A tryptophan, the only one in the chain, sits on the helix that borders this site on the bacterial addiction module toxin RelE. Beside the helix runs a strand of mixed hydrophobic and charged residues, and the binder, a nanobody, lies across both.

Target sequence: MPLHIVRKLQAWIDDVEDVGLSEVRKIPGYHDEPLKGNRTGQRSIRLSKAYRAIYIIDQEGTIEIVKLLEISKHGY

Starting nanobody: EVQLLESGGGEVQPGGSLRLSCAASGFTFSIALMSWYRQAPGKQREWVSIIDSSGSAYYAESVKGRFTISRDNAKNTLYLQMSSLRAEDTAVYYCARIALNPDSGSGSLLGYWGQGTLVTVKP

Modelled complex:
């Protein structure tokens, strides 16, 4: 995984701490969206053209990043 | 109350192997994104590896093919298997949880770091 993906995840964390998750969700570049079949309340953010992170918010309001997804160029 | 305790560091010959462990408590380990970082003397802390809740693992280019991150959710333990060790791998290795704690109050970004475990690769 390229270092700039790790840095982008860190930047998202910094933004959430600075202005709050509701304000960060308004930033179009992150493409924050719920996952289909949203049974667990999981949401996705875009880290790059090739990578997304999946996060949840627990009952205490803790934001937990639970998964990293690499998006295949070949559509697999 | 989050606690991360690294262990398994030590001195090793070039080309040798070590396995680091990180005992975790105070959070739901099985869903967490867990990572290893390292810091050599006089250098900035650098990312080594990340493993997500499904077991998908990612590595810094400098360690790819030599290091393997893994997790045992039943034991709340994170591992880093290091092989083909080189002098440039000498560092204090840190286990980290990547989360935002709404009660932190101080803007702690990654939430929590362990105390670290020293790995020394002999010349």
């Amino acid at each position: 995984m390229p270092l700039h993906i790790v840095r982008k995840l860190q930047a998202w964390i910094d933004d959430v701490e600075d202005v709050g998750l509701s304000e960060v969700r308004k930033i179009p570049g992150y493409h924050d969206e719920p996952l289909k079949g949203n049974r667990t309340g999981q949401r996705s953010i875009r880290l790059s053209k090739a990578y997304r992170a999946i996060y949840i918010i627990d009952q205490e309001g803790t934001i937990e990043i639970v998964k990293l997804l690499e998006i295949s160029k070949h559509g697999y | 109350e989050v606690q991360l305790l690294e262990s398994g560091g030590g001195e090793v010959q070039p080309g040798g192997s070590l396995r680091l462990s990180c005992a975790a408590s105070g959070f739901t380990f099985s869903i967490a994104l867990m990572s290893w970082y390292r810091q050599a003397p006089g250098k900035q802390r650098e990312w080594v590896s990340i493993i997500d809740s499904s077991g998908s693992a990612y590595y810094a280019e400098s360690v790819k093919g030599r290091f393997t991150i893994s997790r045992d959710n039943a034991k709340n333990t994170l591992y880093l298997q290091m092989s083909s060790l080189r002098a440039e791998d000498t560092a204090v290795y840190y286990c980290a949880r990547i989360a935002l704690n709404p009660d932190s109050g101080s803007g702690s970004l990654l939430g929590y770091w362990g105390q670290g475990t020293l790995v020394t690769v002999k010349p």

All structures and binding outcomes here are computational predictions, and none has been measured. Residues are numbered sequentially along each chain, not by an antibody scheme.

At the start, the binder's Leu33, Ser53 and Leu100 form backbone hydrogen bonds with the target strand at Ile65, Val66 and Ile63, respectively. Binder Arg97 makes a salt bridge with target Glu64, and framework Trp47 rests on target Met1 and Val6. Each candidate is built from the working design, the best so far, and compared with it.

With L110Y in CDR3, predicted affinity is about the same as that of the starting design. Leucine only grazes target Gln10, and tyrosine does little more, brushing Gln10 and Asp14. The larger ring apparently finds nothing to settle against, and the mutation is not kept.

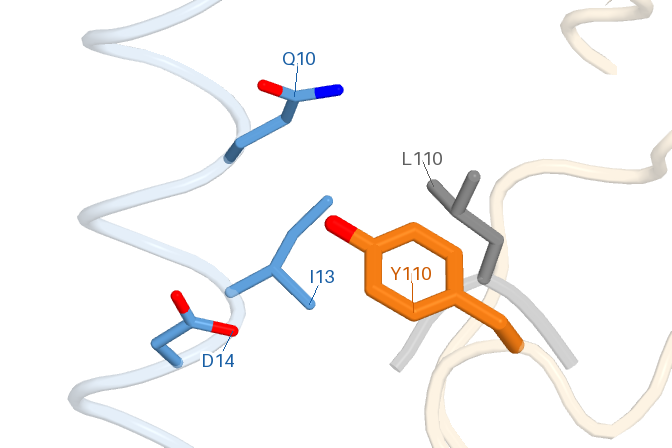
L110Y beside target Gln10, Ile13 and Asp14, with the old side chain gray, the new one orange and target residues blue. Each close-up shows one of several predicted models, with close polar atoms joined by dashes; a bond that most other predictions lack is treated as absent in the text.

The candidate carrying D52T, G107D and L110R is predicted to associate far less readily. In the working design, CDR2 Asp52 lies against target Lys67 and hydrogen-bonds to the Leu68 backbone, while CDR3 Gly107 and Leu110 skim the helix. The candidate has no reliable pose, so any cause is inferred: threonine may lose that hydrogen bond, or the new aspartate may repel target Glu17.

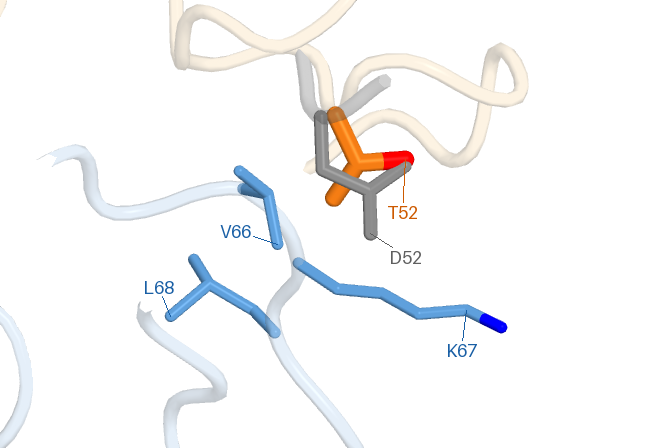
D52T laid onto the earlier design's pose, near target Val66, Lys67 and Leu68.

Pairing D52R with L100K seems, in the model, to hurt binding badly. The binder's Leu100 normally lies between helix and strand, against target Ile13, Val16, Glu17 and Ile63. No trustworthy complex emerges, but lysine would bring a charge into that largely hydrophobic patch, and arginine would face the like charge of target Lys67.

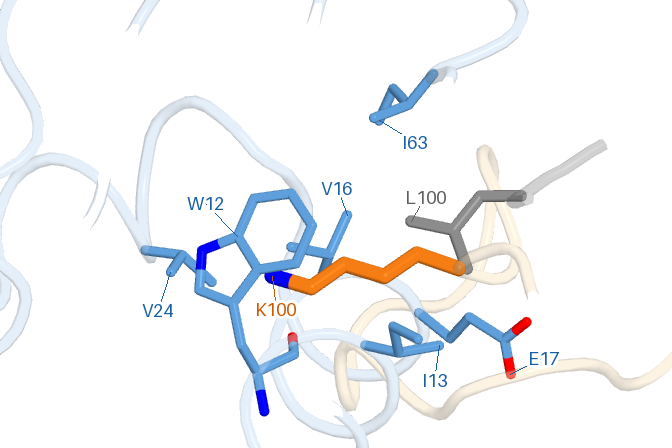
L100K laid onto the earlier design's pose, among target Trp12, Ile13, Val16, Glu17 and Ile63.

With I31N and A32M in CDR1, the computed association deteriorates. Binder Ile31 had covered target Glu64 and Val66, with Ala32 just reaching the strand. The new contacts cannot be placed with confidence. Asparagine may give up nonpolar packing, or methionine may crowd the strand.

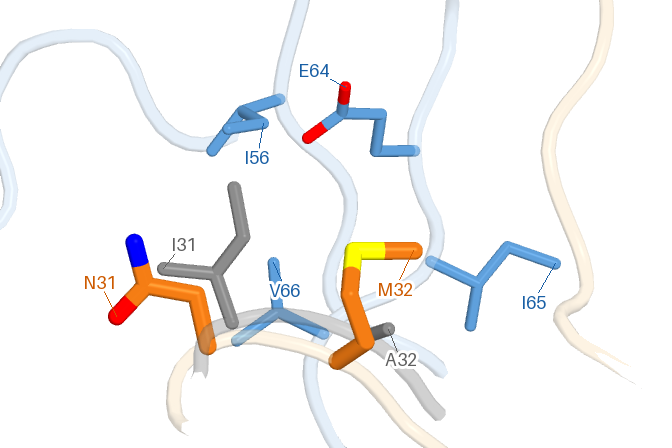
I31N and A32M beside target Glu64, Ile65 and Val66.

With A32R and A99F, the binder is expected to grip the target far worse. Both alanines, in CDR1 and CDR3, sit lightly against the target strand between Ile63 and Ile65. Two bulky replacements could hold the backbones apart, though the pose is too uncertain to show this. The starting sequence remains the working design.

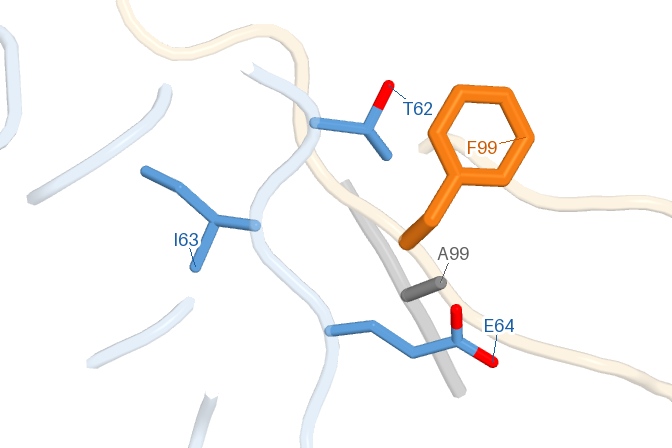
A99F near target Thr62, Ile63 and Glu64.

The predicted affinity of the Y58F and L109G candidate is higher. In CDR2, phenylalanine keeps tyrosine's packing against target Met1 and Leu68 while shedding the hydroxyl. In CDR3, Gly109 trades leucine's contact with target Ile13 for a backbone hydrogen bond to Glu17. A less polar ring and a more pliable loop are both plausible benefits, and this candidate cannot separate them. Both mutations enter the working design.

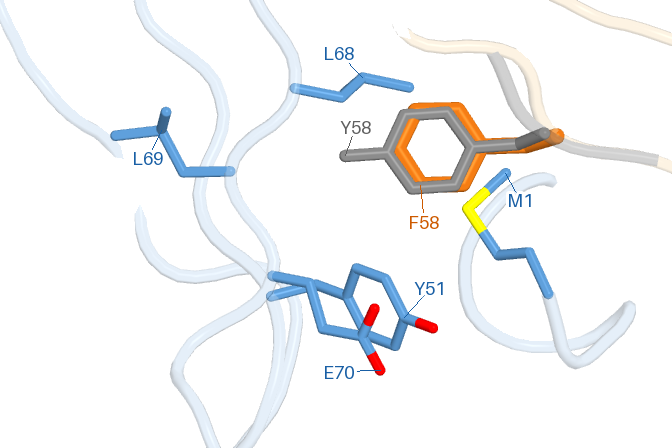
Y58F among target Met1, Tyr51 and Leu68.

The P102L candidate is modelled to associate about as readily as the working design. This CDR3 proline touches target Gly61. Leucine also reaches Ile57 and Ile63 and, having the amide hydrogen that proline lacks, is better equipped for the backbone bond it makes with Gly61. Binder Ile31 meanwhile loses its packing against target Glu64, which may offset the gains. Proline stays.

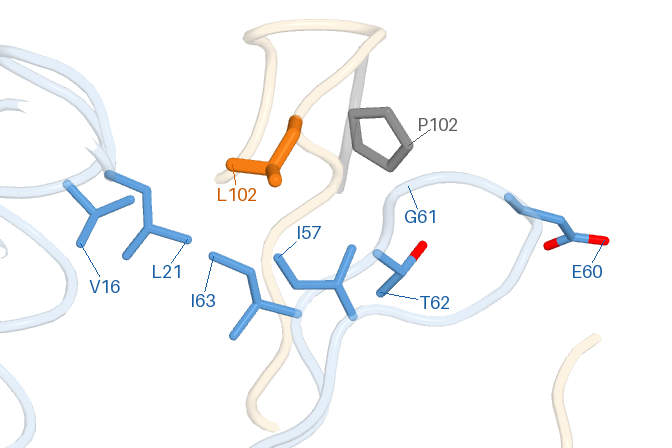
P102L near target Ile57, Gly61 and Ile63.

Together, I31V, D52E and G105Y seem to hurt predicted binding. Beforehand, binder Ile31 meets target Glu64, Asp52 engages target Lys67 and Leu68, and Gly105 lies at the fringe of target Glu17. No dependable pose shows what replaces these contacts. Glutamate preserves the charge at 52, so side-chain length may matter there, but either other mutation could be responsible.

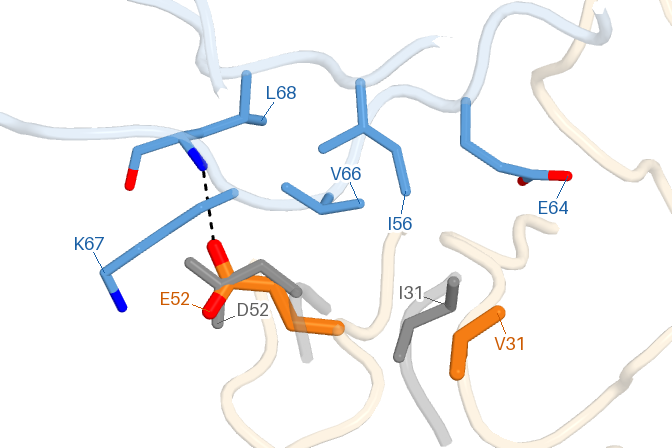
D52E and I31V beside target Glu64, Val66, Lys67 and Leu68.

With S53E, L100Y and P102Y, the modelled association holds. Binder Glu53 keeps the backbone pairing with target Val66 and adds a salt bridge to Arg39, while binder Asp52 gains a salt bridge to target Lys67. In CDR3, Tyr102 leaves target Gly61 to hydrogen-bond with the Leu21 backbone. Tyr100 keeps its backbone bond but lies against target Glu17 instead of Ile13, Val16 and Ile63. Polar gains may balance lost hydrophobic packing, and none of the mutations is retained.

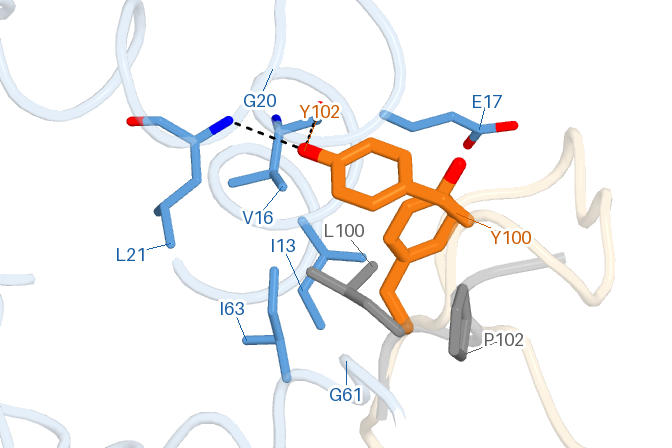
L100Y and P102Y with target Ile13, Val16, Glu17, Leu21 and Ile63.

With D52I, F58W and Y59W, all in CDR2, the predicted grip is far worse. In the working design, Phe58 covers target Met1 and Leu68, and Tyr59 pairs its backbone with that of Met1. The candidate has no convincing placement. Isoleucine cannot reproduce the side-chain hydrogen bond of binder Asp52, and adjacent tryptophans may be too large for the space by the target's N-terminus.

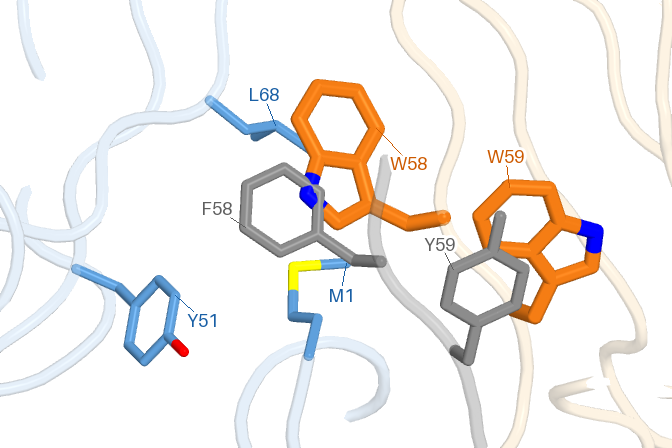
F58W and Y59W near target Met1, Tyr51 and Leu68.

For I98Y, L100G and S104V in CDR3, computed affinity is essentially unchanged. Tyr98 turns a marginal contact into packing against target Leu9, Ile13 and Ile65, with a backbone bond to Ile65. Gly100 keeps only its backbone bond to target Ile63. Val104, like serine, hardly meets target Glu17, though binder Asn101 and Gly105 gain hydrogen bonds to that residue. These additions may compensate for the missing leucine, and the working design stands.

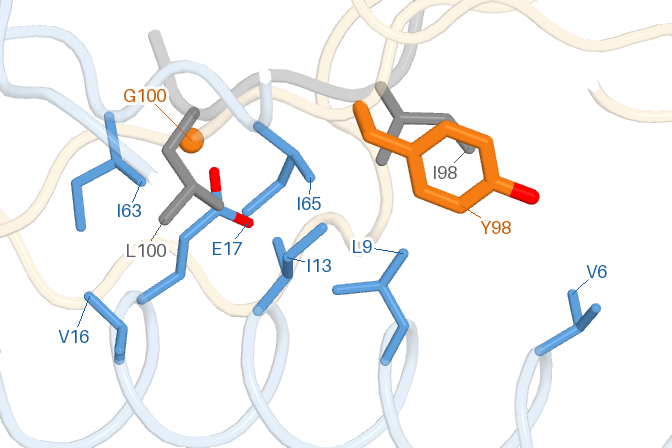
L100G and I98Y among target Leu9, Ile13, Val16, Ile63 and Ile65.

A candidate with I50V, I98Y and G105N is expected to associate about as readily as the working design. Tyr98 makes the same new contacts, and Asn105 stays as peripheral as glycine. However, the shorter Val50 in CDR2 draws back from target Leu68, binder Leu100 loses packing with target Ile13 and Ile63, and binder Ile31 slips off target Glu64. Gains again seem to cancel losses, so nothing is carried forward.

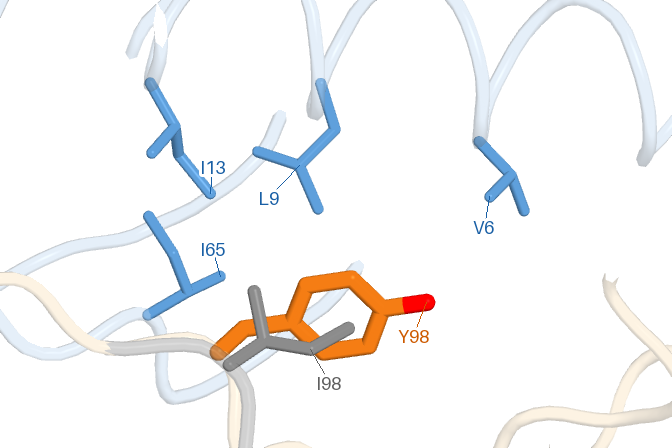
I98Y beside target Val6, Leu9, Ile13 and Ile65.

On its own, L100V is predicted to help binding greatly. Valine keeps leucine's contacts with target Ile13, Val16 and Ile63 and adds Trp12, the helix tryptophan. The backbone bond to Ile63 drops out, while the backbone of binder Asn101 gains a hydrogen bond to target Glu17. The compact, beta-branched side chain probably lets the loop seat more snugly between helix and strand. L100V joins the working design.

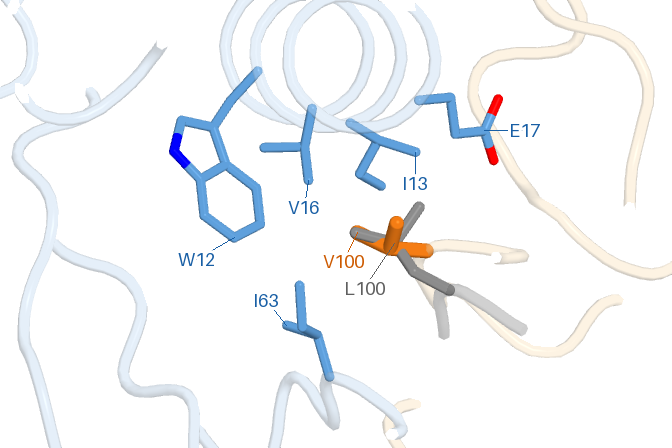
L100V among target Trp12, Ile13, Val16, Glu17 and Ile63.

With A99K, the computed association deteriorates sharply. Alanine had only skimmed target Ile13 and Glu17, whereas lysine leans on Thr62. CDR3 gains contacts elsewhere, including a restored backbone bond from Val100 to target Ile63, but Val100 parts from Trp12. The long side chain seems to shift the loop out of its favored seat, at a cost the added contacts do not repay.

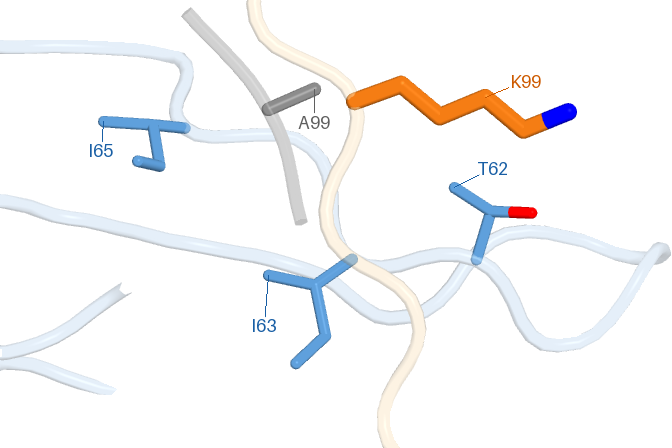
A99K near target Thr62, Ile63 and Ile65.

With I31V and S106H, the modelled grip is about the same. Val31 only brushes the strand where isoleucine pressed on target Glu64, and neither serine nor histidine at CDR3 position 106 has a lasting contact. Binder Gly109 regains a backbone hydrogen bond to target Glu17. Close packing at 31 looks dispensable, but the pair is not adopted.

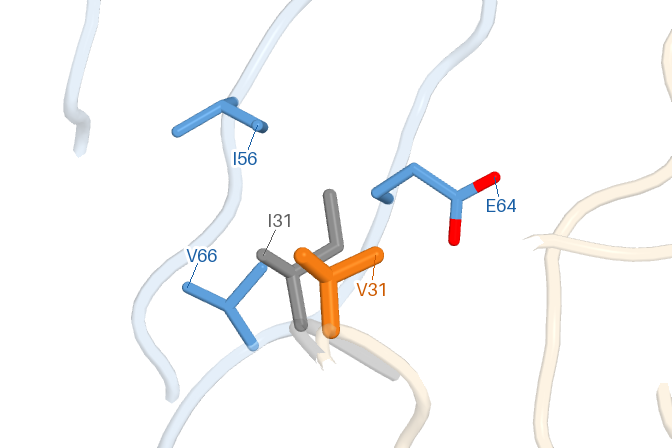
I31V beside target Ile56, Glu64 and Val66.

Predicted affinity for the L33I and G111A candidate is far lower. In CDR1, Leu33 had rested on target Ile65 and Leu68 and paired with the Ile65 backbone. Isoleucine spreads along Ile65 to Leu68 but loses that hydrogen bond, and binder Val100 again leaves target Trp12. Branching next to the backbone may disturb the strand pairing. Binder position 111 has no stable contact either way, although alanine could reshape CDR3 indirectly.

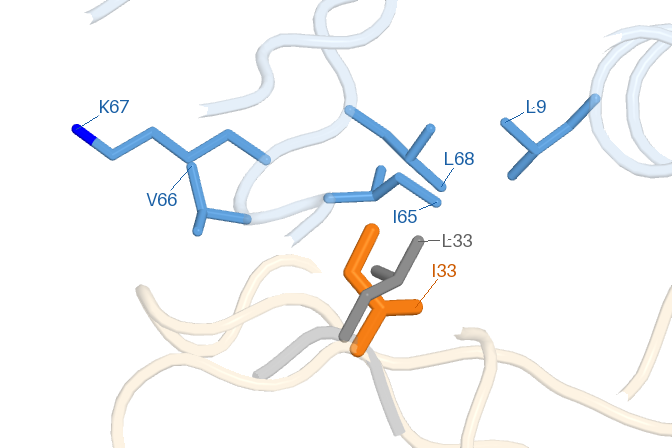
L33I against target Ile65, Val66, Lys67 and Leu68.

The F58I candidate is predicted to associate far less readily. The phenyl ring spans target Met1, Tyr51 and Leu68, while isoleucine reaches only Pro2. Binder Trp47 also moves from Met1 to Pro2, and binder Tyr59 loses its backbone bond to Met1. Hydrophobicity alone appears insufficient here, perhaps because a flat ring holds the target's N-terminus in place for neighboring contacts.

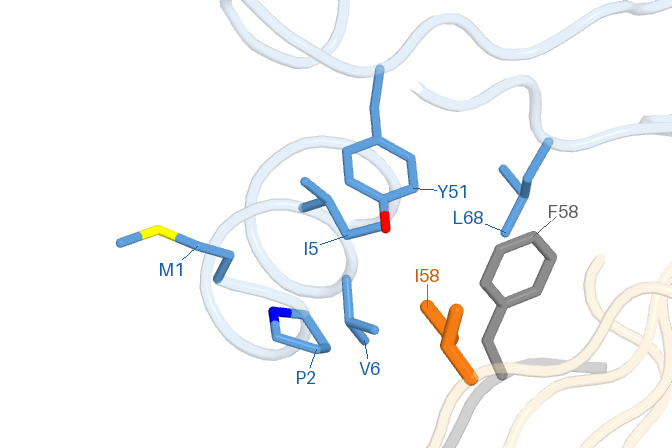
F58I with target Met1, Pro2, Tyr51 and Leu68.

Combining I31Y, A99V and L110V seems to help binding in the model. Val99 now packs against target Glu64, where alanine had made only glancing contact with the helix. Tyr31 touches the strand more lightly than isoleucine did, and Val110 remains at the edge of target Gln10. The packing at 99 is the clearest gain, but no candidate isolates it. All three mutations pass into the working design.

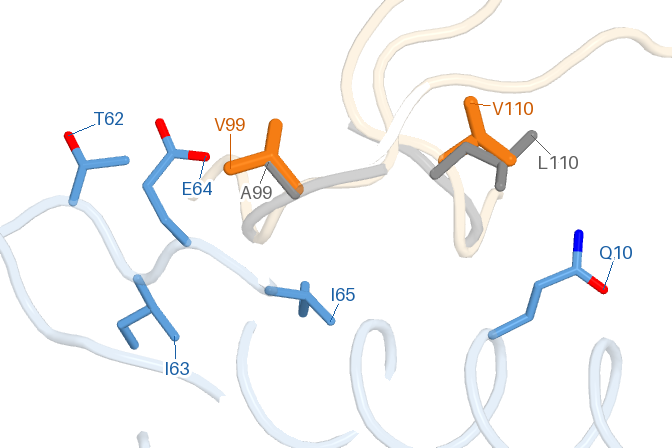
A99V and L110V near target Gln10, Ile63, Glu64 and Ile65.

With F58Y, Y59E and R97M, the predicted association weakens. Binder Tyr58 keeps the ring's contacts, Glu59 keeps the backbone bond to target Met1, and Val100 recovers its bond to target Ile63. In CDR3, however, Met97 loses arginine's salt bridge to target Glu64 and finds no other partner. That loss is a likely cause, though the restored hydroxyl or the new charge at 59 may contribute. The candidate is set aside.

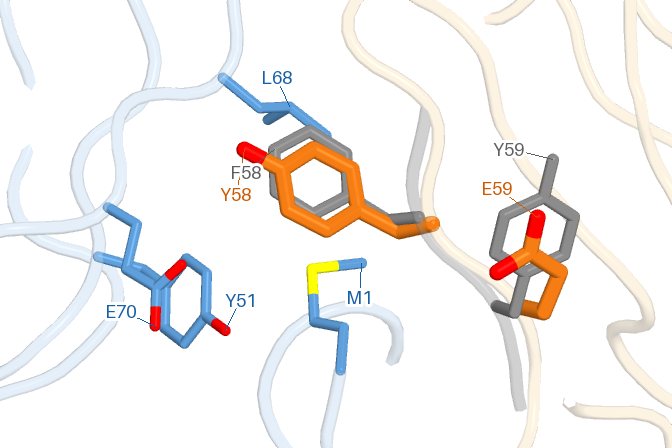
F58Y and Y59E beside target Met1, Tyr51, Leu68 and Glu70.

The best design overall carries I31Y, Y58F, A99V, L100V, L109G and L110V. Its predicted binding is far better than that of the start, and its interface is modelled with confidence.

Final sequence: EVQLLESGGGEVQPGGSLRLSCAASGFTFSYALMSWYRQAPGKQREWVSIIDSSGSAFYAESVKGRFTISRDNAKNTLYLQMSSLRAEDTAVYYCARIVVNPDSGSGSGVGYWGQGTLVTVKP

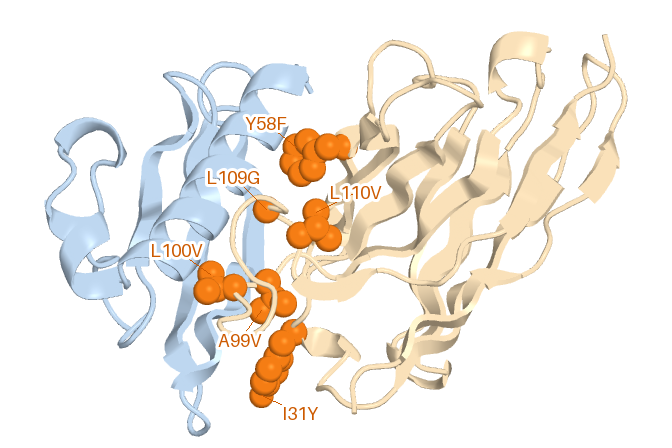
The whole final complex, with the target pale blue, the binder pale orange and side chains that differ from the start as orange spheres.

The predictions favor a binder that follows the target strand and fits the hydrophobic patches toward either end. At binder position 100 they prefer a compact valine against target Trp12, Ile13, Val16 and Ile63. At 58 they prefer a phenyl ring across target Met1, Tyr51 and Leu68, supported by binder Trp47 and Ile50. Along the strand, they favor keeping the binder's Leu33 on Ile65 and Leu68, its Asp52 by Lys67 and Leu68, its backbone at 53 paired with Val66, and its Arg97 opposite Glu64. A modest side chain suits 99, and the best design has glycine at 109, in a stretch of CDR3 that hydrogen-bonds to target Asp14 and Glu17.

The clearest things to avoid are isoleucine at binder position 58 and lysine at 99. Combined mutations also argue against replacing Asp52, Leu33 or Arg97, adding bulk at 32, or placing lysine at 100. Extra contacts often leave predicted binding no better, so they are worth pursuing only while the packing at 58 and 100 stays intact.